The binder covers a surface of lincosamide nucleotidyltransferase A/C/D/E made mostly of loops and the strands beside them. This patch offers aromatic rings and prolines to rest against, backbone groups for hydrogen bonding, and several charged side chains.

Target sequence: MTGDEVVRLLATLADDGIRVWVAGGWAVDALVGRTTRPHGDLDVAVDAAQLPQSLDLLRRAGFAVTVDWSPARLELRHADGRCLDVHPVEFAADGGGVQRGHEGPDFDYAPDGFTSGTIAGASVPCLSARQQLAFRRGYPPRPVDEHDVALLRPLAASAG

Starting minibinder, 63 residues: LEEYIRYKVYVNFPQGPQSIEKMIRFIMKELKAEGVKASEEEVRKMYEKFYKEEQERRDREDR

Computed backbone of the complex, before any changes:
């Protein structure tokens, strides 16, 4: 996916009232404000309460569910080769949330885990630097993880 | 036990990276609930080995 395609997809979901945030590799670039590396898939966090509405809208946009790891994750694919990974989040009253694991631990989102960044010159919702770092801890890093962590660390420190 | 831990790596890897410590605690809780005796150190060694194998497999397939 290109940055323009990401922005259009996010706008489509948001126009229908869906709460959505950029996650994964695109979220790093959103906070940096430029493309820092190639990205294949788009990862998004969505409000789990809106998952049926989200999937229906994505289906009408030409995406089909190709892999279902519910409740944790669904992979969707468009015939043109675009790939989207949907991460449903159950939000709490404090603004944090939980992404339920599939036969594994849950993923925790802090109340300050959500912010805004920039993709292709447009403001987009995304995961905060601290939240993204939290998801990249506790396992042996790949080179791409080292790249992303190096970019995220100064941003998390600045946000204070 | 090996097959179980390999399965846990397989299904959890696509969901996104998880802290190994969280995974081990989750696995130990499940083993205890099923009455399976295994040391945390043995489980950790198997998990880390199979995690590395799965990561290498995915890296070879990533284009």

At the start, the binder's first helix lies against target W69 and E103. The following loop and second helix meet the target around P105 and Y139, and the third helix reaches target P140 and R142. All structures and binding effects here are computed, not measured. Each round makes one or two changes to the baseline, the best design so far.

## Round 1: Y51F

What does Y51F do in the binder's third helix?

Result: Predicted affinity is about the same, and the baseline stays. Tyrosine contacts target P140. Phenylalanine, lacking the hydroxyl, contacts both P140 and Y139, and binder D59 gains a salt bridge to target R142. These additions bring no clear advantage.

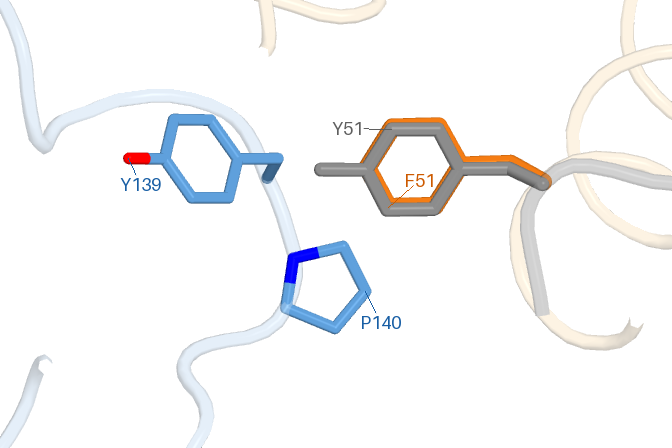
Y51F beside target Y139 and P140, with the old side chain gray, the new one orange and target residues blue. Here and below, any dashes link polar atoms that lie close in one sampled model; the text follows the consensus of the predictions, so the two can differ.

## Round 2: F26M

How does F26M fare in the second helix?

Result: The change is predicted to impair binding and is dropped. Phenylalanine lies across target E103, G104 and P105, whereas the methionine design cannot be placed reliably. A flat, rigid ring probably covers this stretch of loop better than a flexible chain.

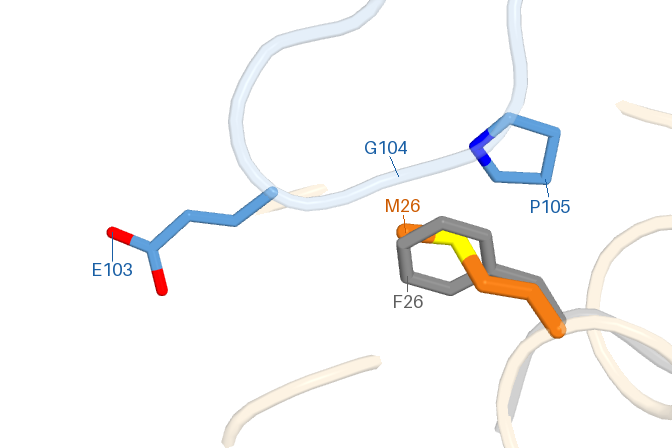
F26M with target E103, G104 and P105.

## Round 3: Q15N and Q18K

What follows from Q15N, at the end of the first helix, together with Q18K in the adjoining loop?

Result: Predicted affinity falls, so both glutamines stay. Binder Q15 sits among target A72, H102 and F107, hydrogen bonding to the H102 backbone. Binder Q18 touches target P105 and F107 and bonds to the P105 backbone. The variant has no dependable binding position, and either change could be responsible.

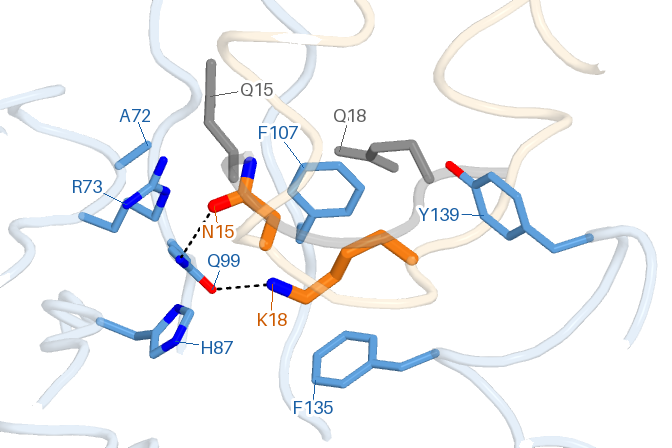
Q15N and Q18K amid target residues including A72, R73, F107 and Y139.

## Round 4: R58W

What is the effect of R58W in the third helix?

Result: It is expected to enhance affinity and enters the baseline. A positive side chain becomes a large aromatic one, but neither keeps a steady hold on the target, so the contacts do not explain the gain.

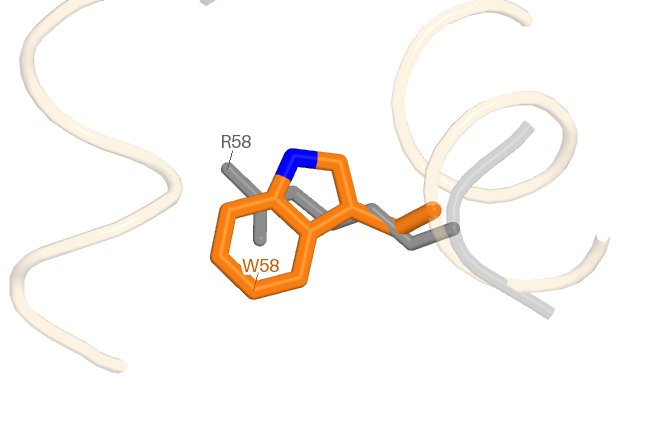
R58W, with no target residue near enough to draw.

## Round 5: Q18N

What happens when Q18N shortens a side chain in the binder's loop?

Result: The calculation disfavors it, and Q18 remains. Glutamine's contacts with target P105 and F107 give way to an uncertain placement of the binder. Asparagine keeps the amide but is one carbon shorter, suggesting that reach matters for the hydrogen bond to the target's P105 backbone.

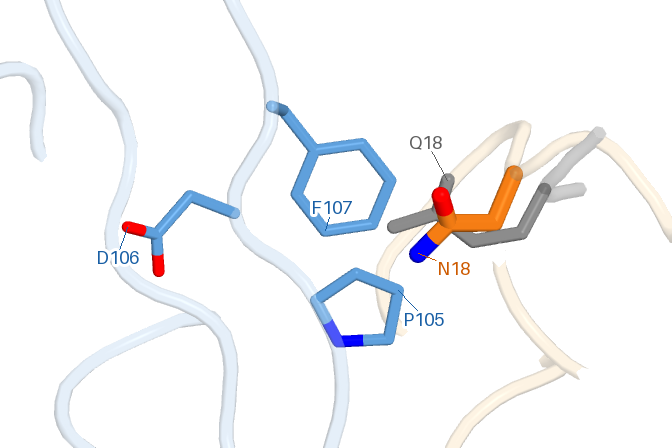
Q18N with target P105, D106 and F107.

## Round 6: G16K and P17V

How does the same loop respond to G16K with P17V?

Result: Predicted affinity is lower, and neither is kept. Glycine only grazes target F107, while lysine puts a positive charge near target R142. Valine meets target F107 and F135 instead of proline's partner, Y139. Hydrogen bonds from binder Y7 to target E103 and binder P14 to target R73 vanish, despite added packing elsewhere. Repulsion, a reshaped loop or both may be the cause.

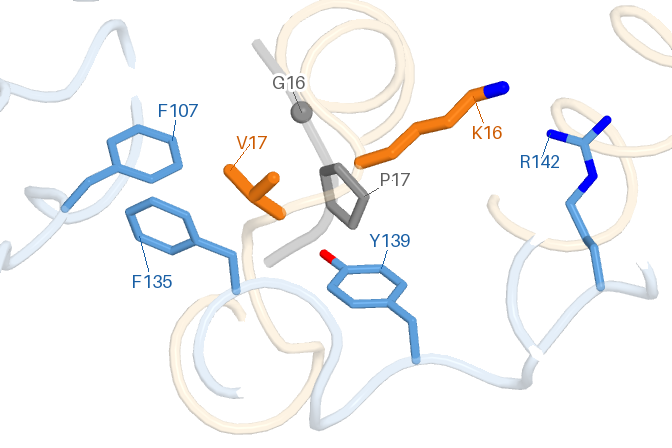
G16K and P17V with target F107, F135, Y139 and R142.

## Round 7: Q15N and Y51M

What comes of pairing Q15N in the first helix with Y51M in the third?

Result: The pair is expected to reduce affinity and is set aside. In the baseline, binder Q15 bonds to the backbone of target H102, while binder Y51 only brushes target Y139. The variant yields no trustworthy complex. Q15N is shared with round 3, which casts suspicion on it without isolating it.

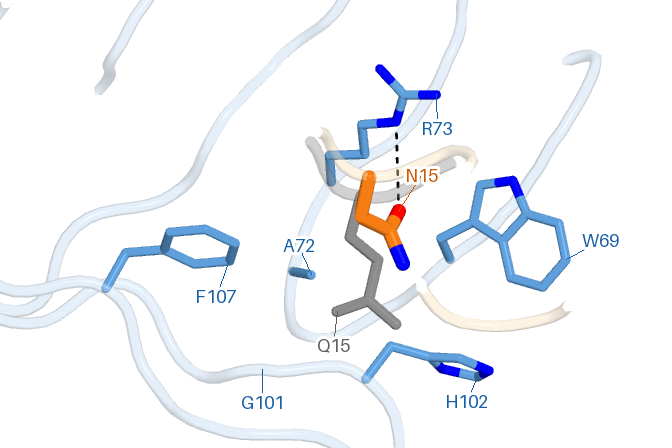
Q15N with target residues including A72, H102 and F107.

## Round 8: P14S and Q18Y

How do P14S in the first helix and Q18Y in the loop perform together?

Result: They are predicted to impair binding, and the baseline holds. Binder P14 rests on target W69 and bonds through its backbone to target R73. The variant's placement is too uncertain to read new contacts. Tyrosine may be unable to copy glutamine's bond to the target's P105 backbone, though serine could also contribute.

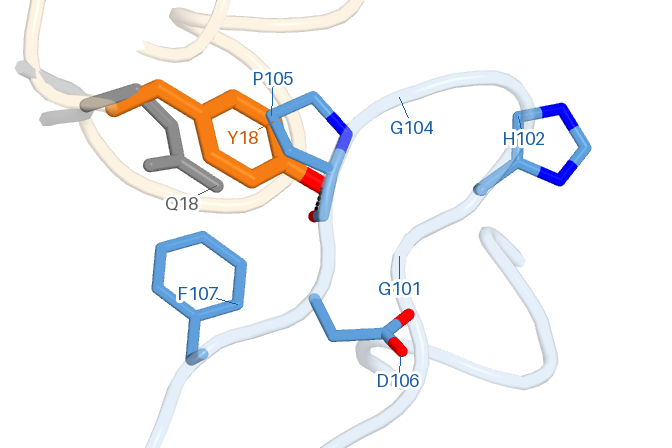
Q18Y with target residues including P105, D106 and F107.

## Round 9: S19P

What does S19P do just before the second helix?

Result: Predicted affinity rises, and P19 is carried forward. Serine skims target R137 and G138, while proline settles against G138. Its ring also restricts the binder's backbone, which may hold the loop in a shape suited to this surface.

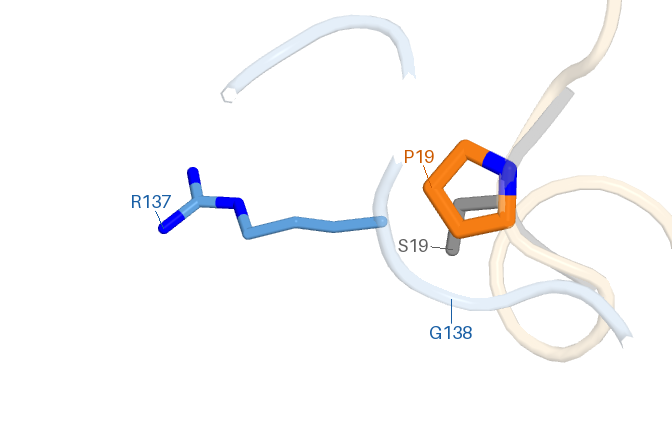
S19P with target R137 and G138.

## Round 10: P14Q and D62G

What happens with P14Q in the first helix and D62G in the binder's tail?

Result: The calculation favors the pair, and both join the baseline. Glutamine preserves proline's contact with target W69 and its backbone bond to target R73. Binder position 62 has no lasting target contact either way. Binder Y7 and N12 lose their hydrogen bonds to target E103, so the contacts leave the gain unexplained.

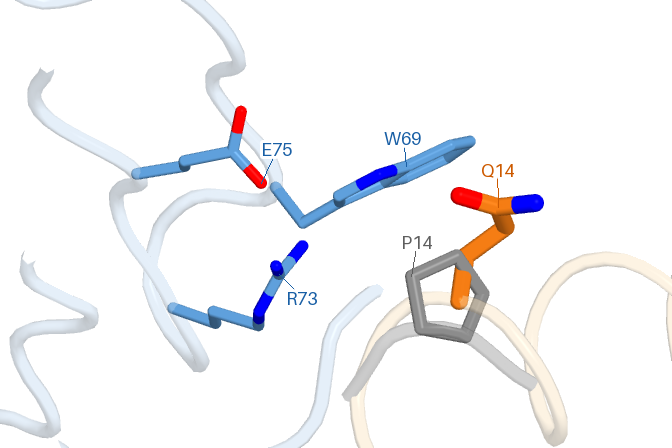
P14Q with target W69, R73 and E75.

## Round 11: P17A and P19N

What if P17A and P19N replace both prolines in the loop?

Result: Predicted affinity falls, and the prolines are retained. Alanine still touches target Y139, and asparagine still touches target G138. With the partners unchanged, a more flexible loop is a plausible cost, though it cannot be assigned to either change.

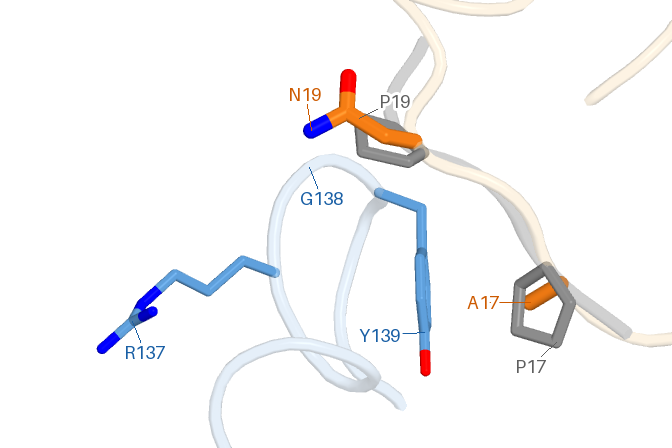
P17A and P19N with target R137, G138 and Y139.

## Round 12: P17E

How does P17E, which adds a negative charge to the loop, turn out?

Result: It is expected to reduce affinity and is not adopted. Glutamate keeps the contact with target Y139 but lies near the negative target D145, and binder D59 loses its salt bridge to target R142. Repulsion may add to a loss of proline's rigidity, common to every replacement tried here.

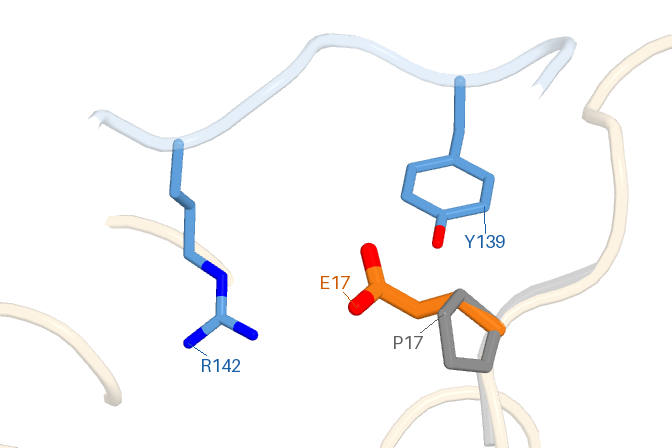
P17E with target Y139 and R142.

## Round 13: Y10L

What does Y10L do in the first helix?

Result: Predicted affinity is essentially unchanged, so Y10 stays. Both side chains lean on target W69, suggesting that this contact does not require an aromatic partner. Binder Y7 gains a hydrogen bond to target H102, while binder K22 loses a salt bridge to target D108.

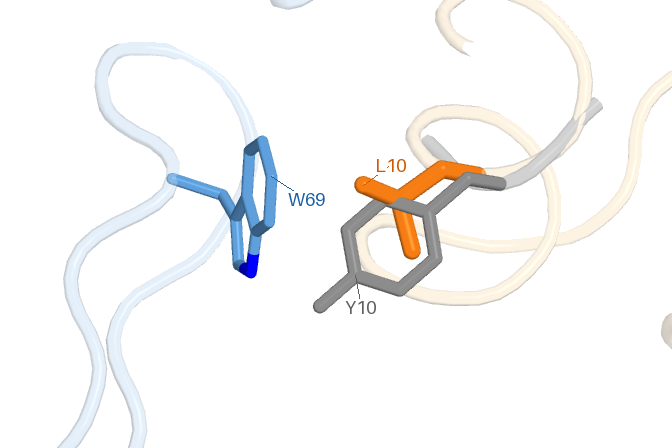
Y10L with target W69.

## Round 14: Q15R and P19V

How does the design fare with Q15R in the first helix and P19V in the loop?

Result: This pair is disfavored by the calculation and discarded. Arginine retains contact with target H102 and F107 and adds a backbone bond to R73, but leaves A72. Valine, like proline, touches target G138. Packing around target E103 grows, yet binder K8 and K22 lose hydrogen bonds to the target backbone. A bulkier residue or a looser loop may shift the fit.

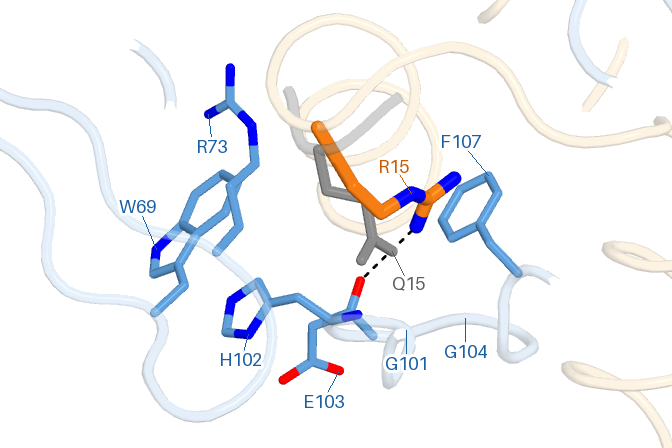
Q15R with target residues including R73, H102 and F107.

## Round 15: G16Y

What follows when G16Y puts a large ring at the start of the loop?

Result: Predicted affinity is lower, and glycine remains. Where glycine hardly meets target F107, tyrosine contacts target H87, Q99, F107 and F135 and hydrogen bonds to H87. However, binder Q18 loses its bond to the target's D106 backbone, and binder E30 approaches the like-charged target E103. As with lysine, a side chain here may disturb a turn that glycine allows.

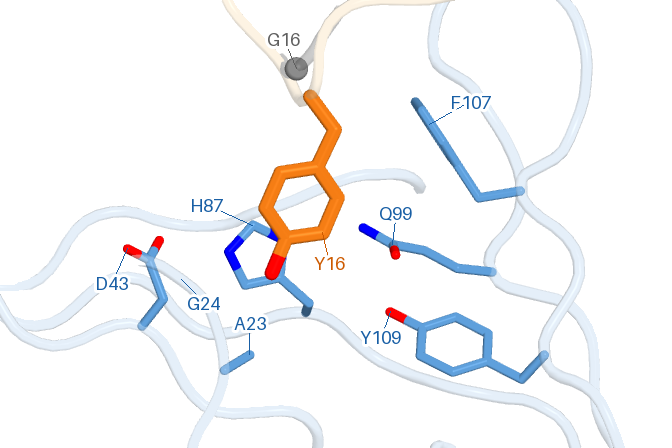
G16Y with target residues including H87, Q99 and F107.

## Round 16: Q15H

What is the effect of Q15H at the end of the first helix?

Result: Predicted affinity falls sharply, and Q15 stays. Histidine still touches target H102 and F107, and now reaches W69 and bonds to R73. It gives up target A72 and the H102 backbone bond, while binder V11 leaves target W69. The ring apparently cannot reproduce the fit of glutamine's slender amide.

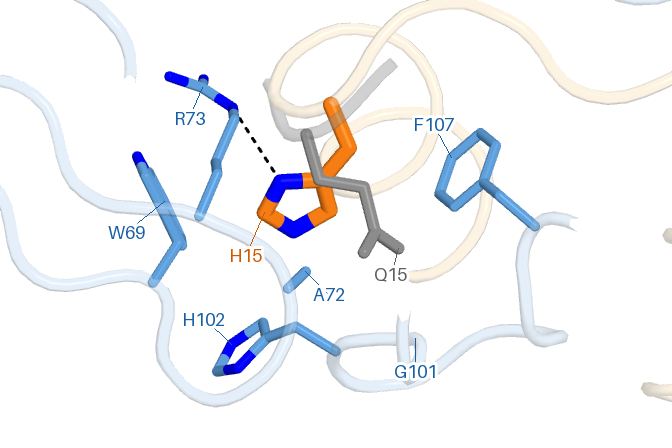
Q15H with target residues including W69, A72, R73 and H102.

## Round 17: Y51F and Q55R

What do Y51F and Q55R do together in the third helix?

Result: They are predicted to improve binding, and both are kept. Phenylalanine adds target Y139 to the existing P140 contact. Arginine lies against target R142, as glutamine does, and also hydrogen bonds to the P140 backbone. Binder D59 and R63 lose polar links to target R142. Y51F alone makes little difference in round 1, which points to arginine or the combination, although the baseline differs.

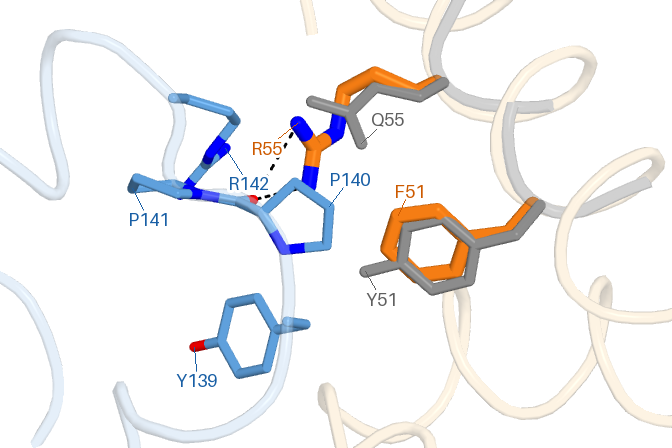
Y51F and Q55R with target Y139, P140, P141 and R142.

## Round 18: M23Y

How does M23Y fare in the second helix?

Result: The change is expected to reduce affinity, so M23 is retained. Methionine rests against target P105, and tyrosine covers both G104 and P105. The contacts do not account for the decline, though the stiffer, bulkier ring may fit less easily.

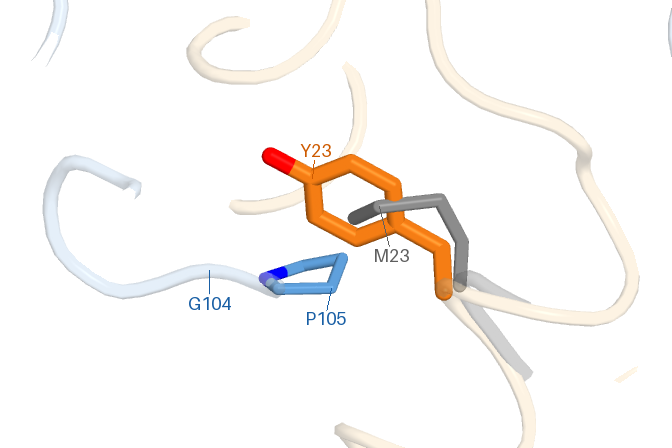
M23Y with target G104 and P105.

## What this target wants from a binder

The best design comes from round 17 and carries P14Q, S19P, Y51F, Q55R, R58W and D62G. Its predicted affinity is far higher than that of the starting design, and its interface is modelled with confidence.

Final sequence: LEEYIRYKVYVNFQQGPQPIEKMIRFIMKELKAEGVKASEEEVRKMYEKFFKEERERWDREGR

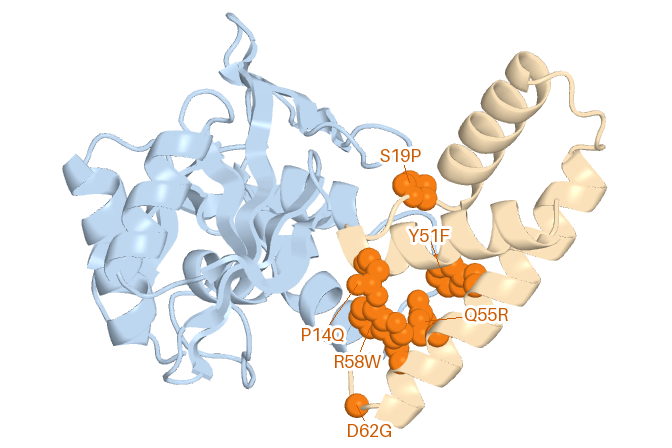
The final complex, with the target pale blue, the binder pale orange and side chains that differ from the start as orange spheres.

The predictions favor hydrogen bonds to the target's loop backbone, supported by close packing. Glutamine is preferred at binder position 15, bonding to target H102, and at 18, bonding to target P105 and D106. Binder K8, I20, K22 and R55 add bonds to the backbone of target E103, G138, D106 and P140, respectively.

For packing, the favored binder has an aromatic F26 and a flexible M23 over target P105, and a ring at 51 beside target Y139 and P140. Binder Y10, V11 and Q14 cover target W69, with leucine tolerated at 10. The loop does best with G16, P17 and P19, probably because they set its shape. Binder W58 is favored without an evident contact.

The predictions argue against replacing binder Q15 or Q18, removing the loop prolines, or placing like charges near target R142 and D145. They also caution against adding bulk simply to touch more surface, since tyrosine at binder position 16 or 23 extends the contacts yet lowers predicted affinity.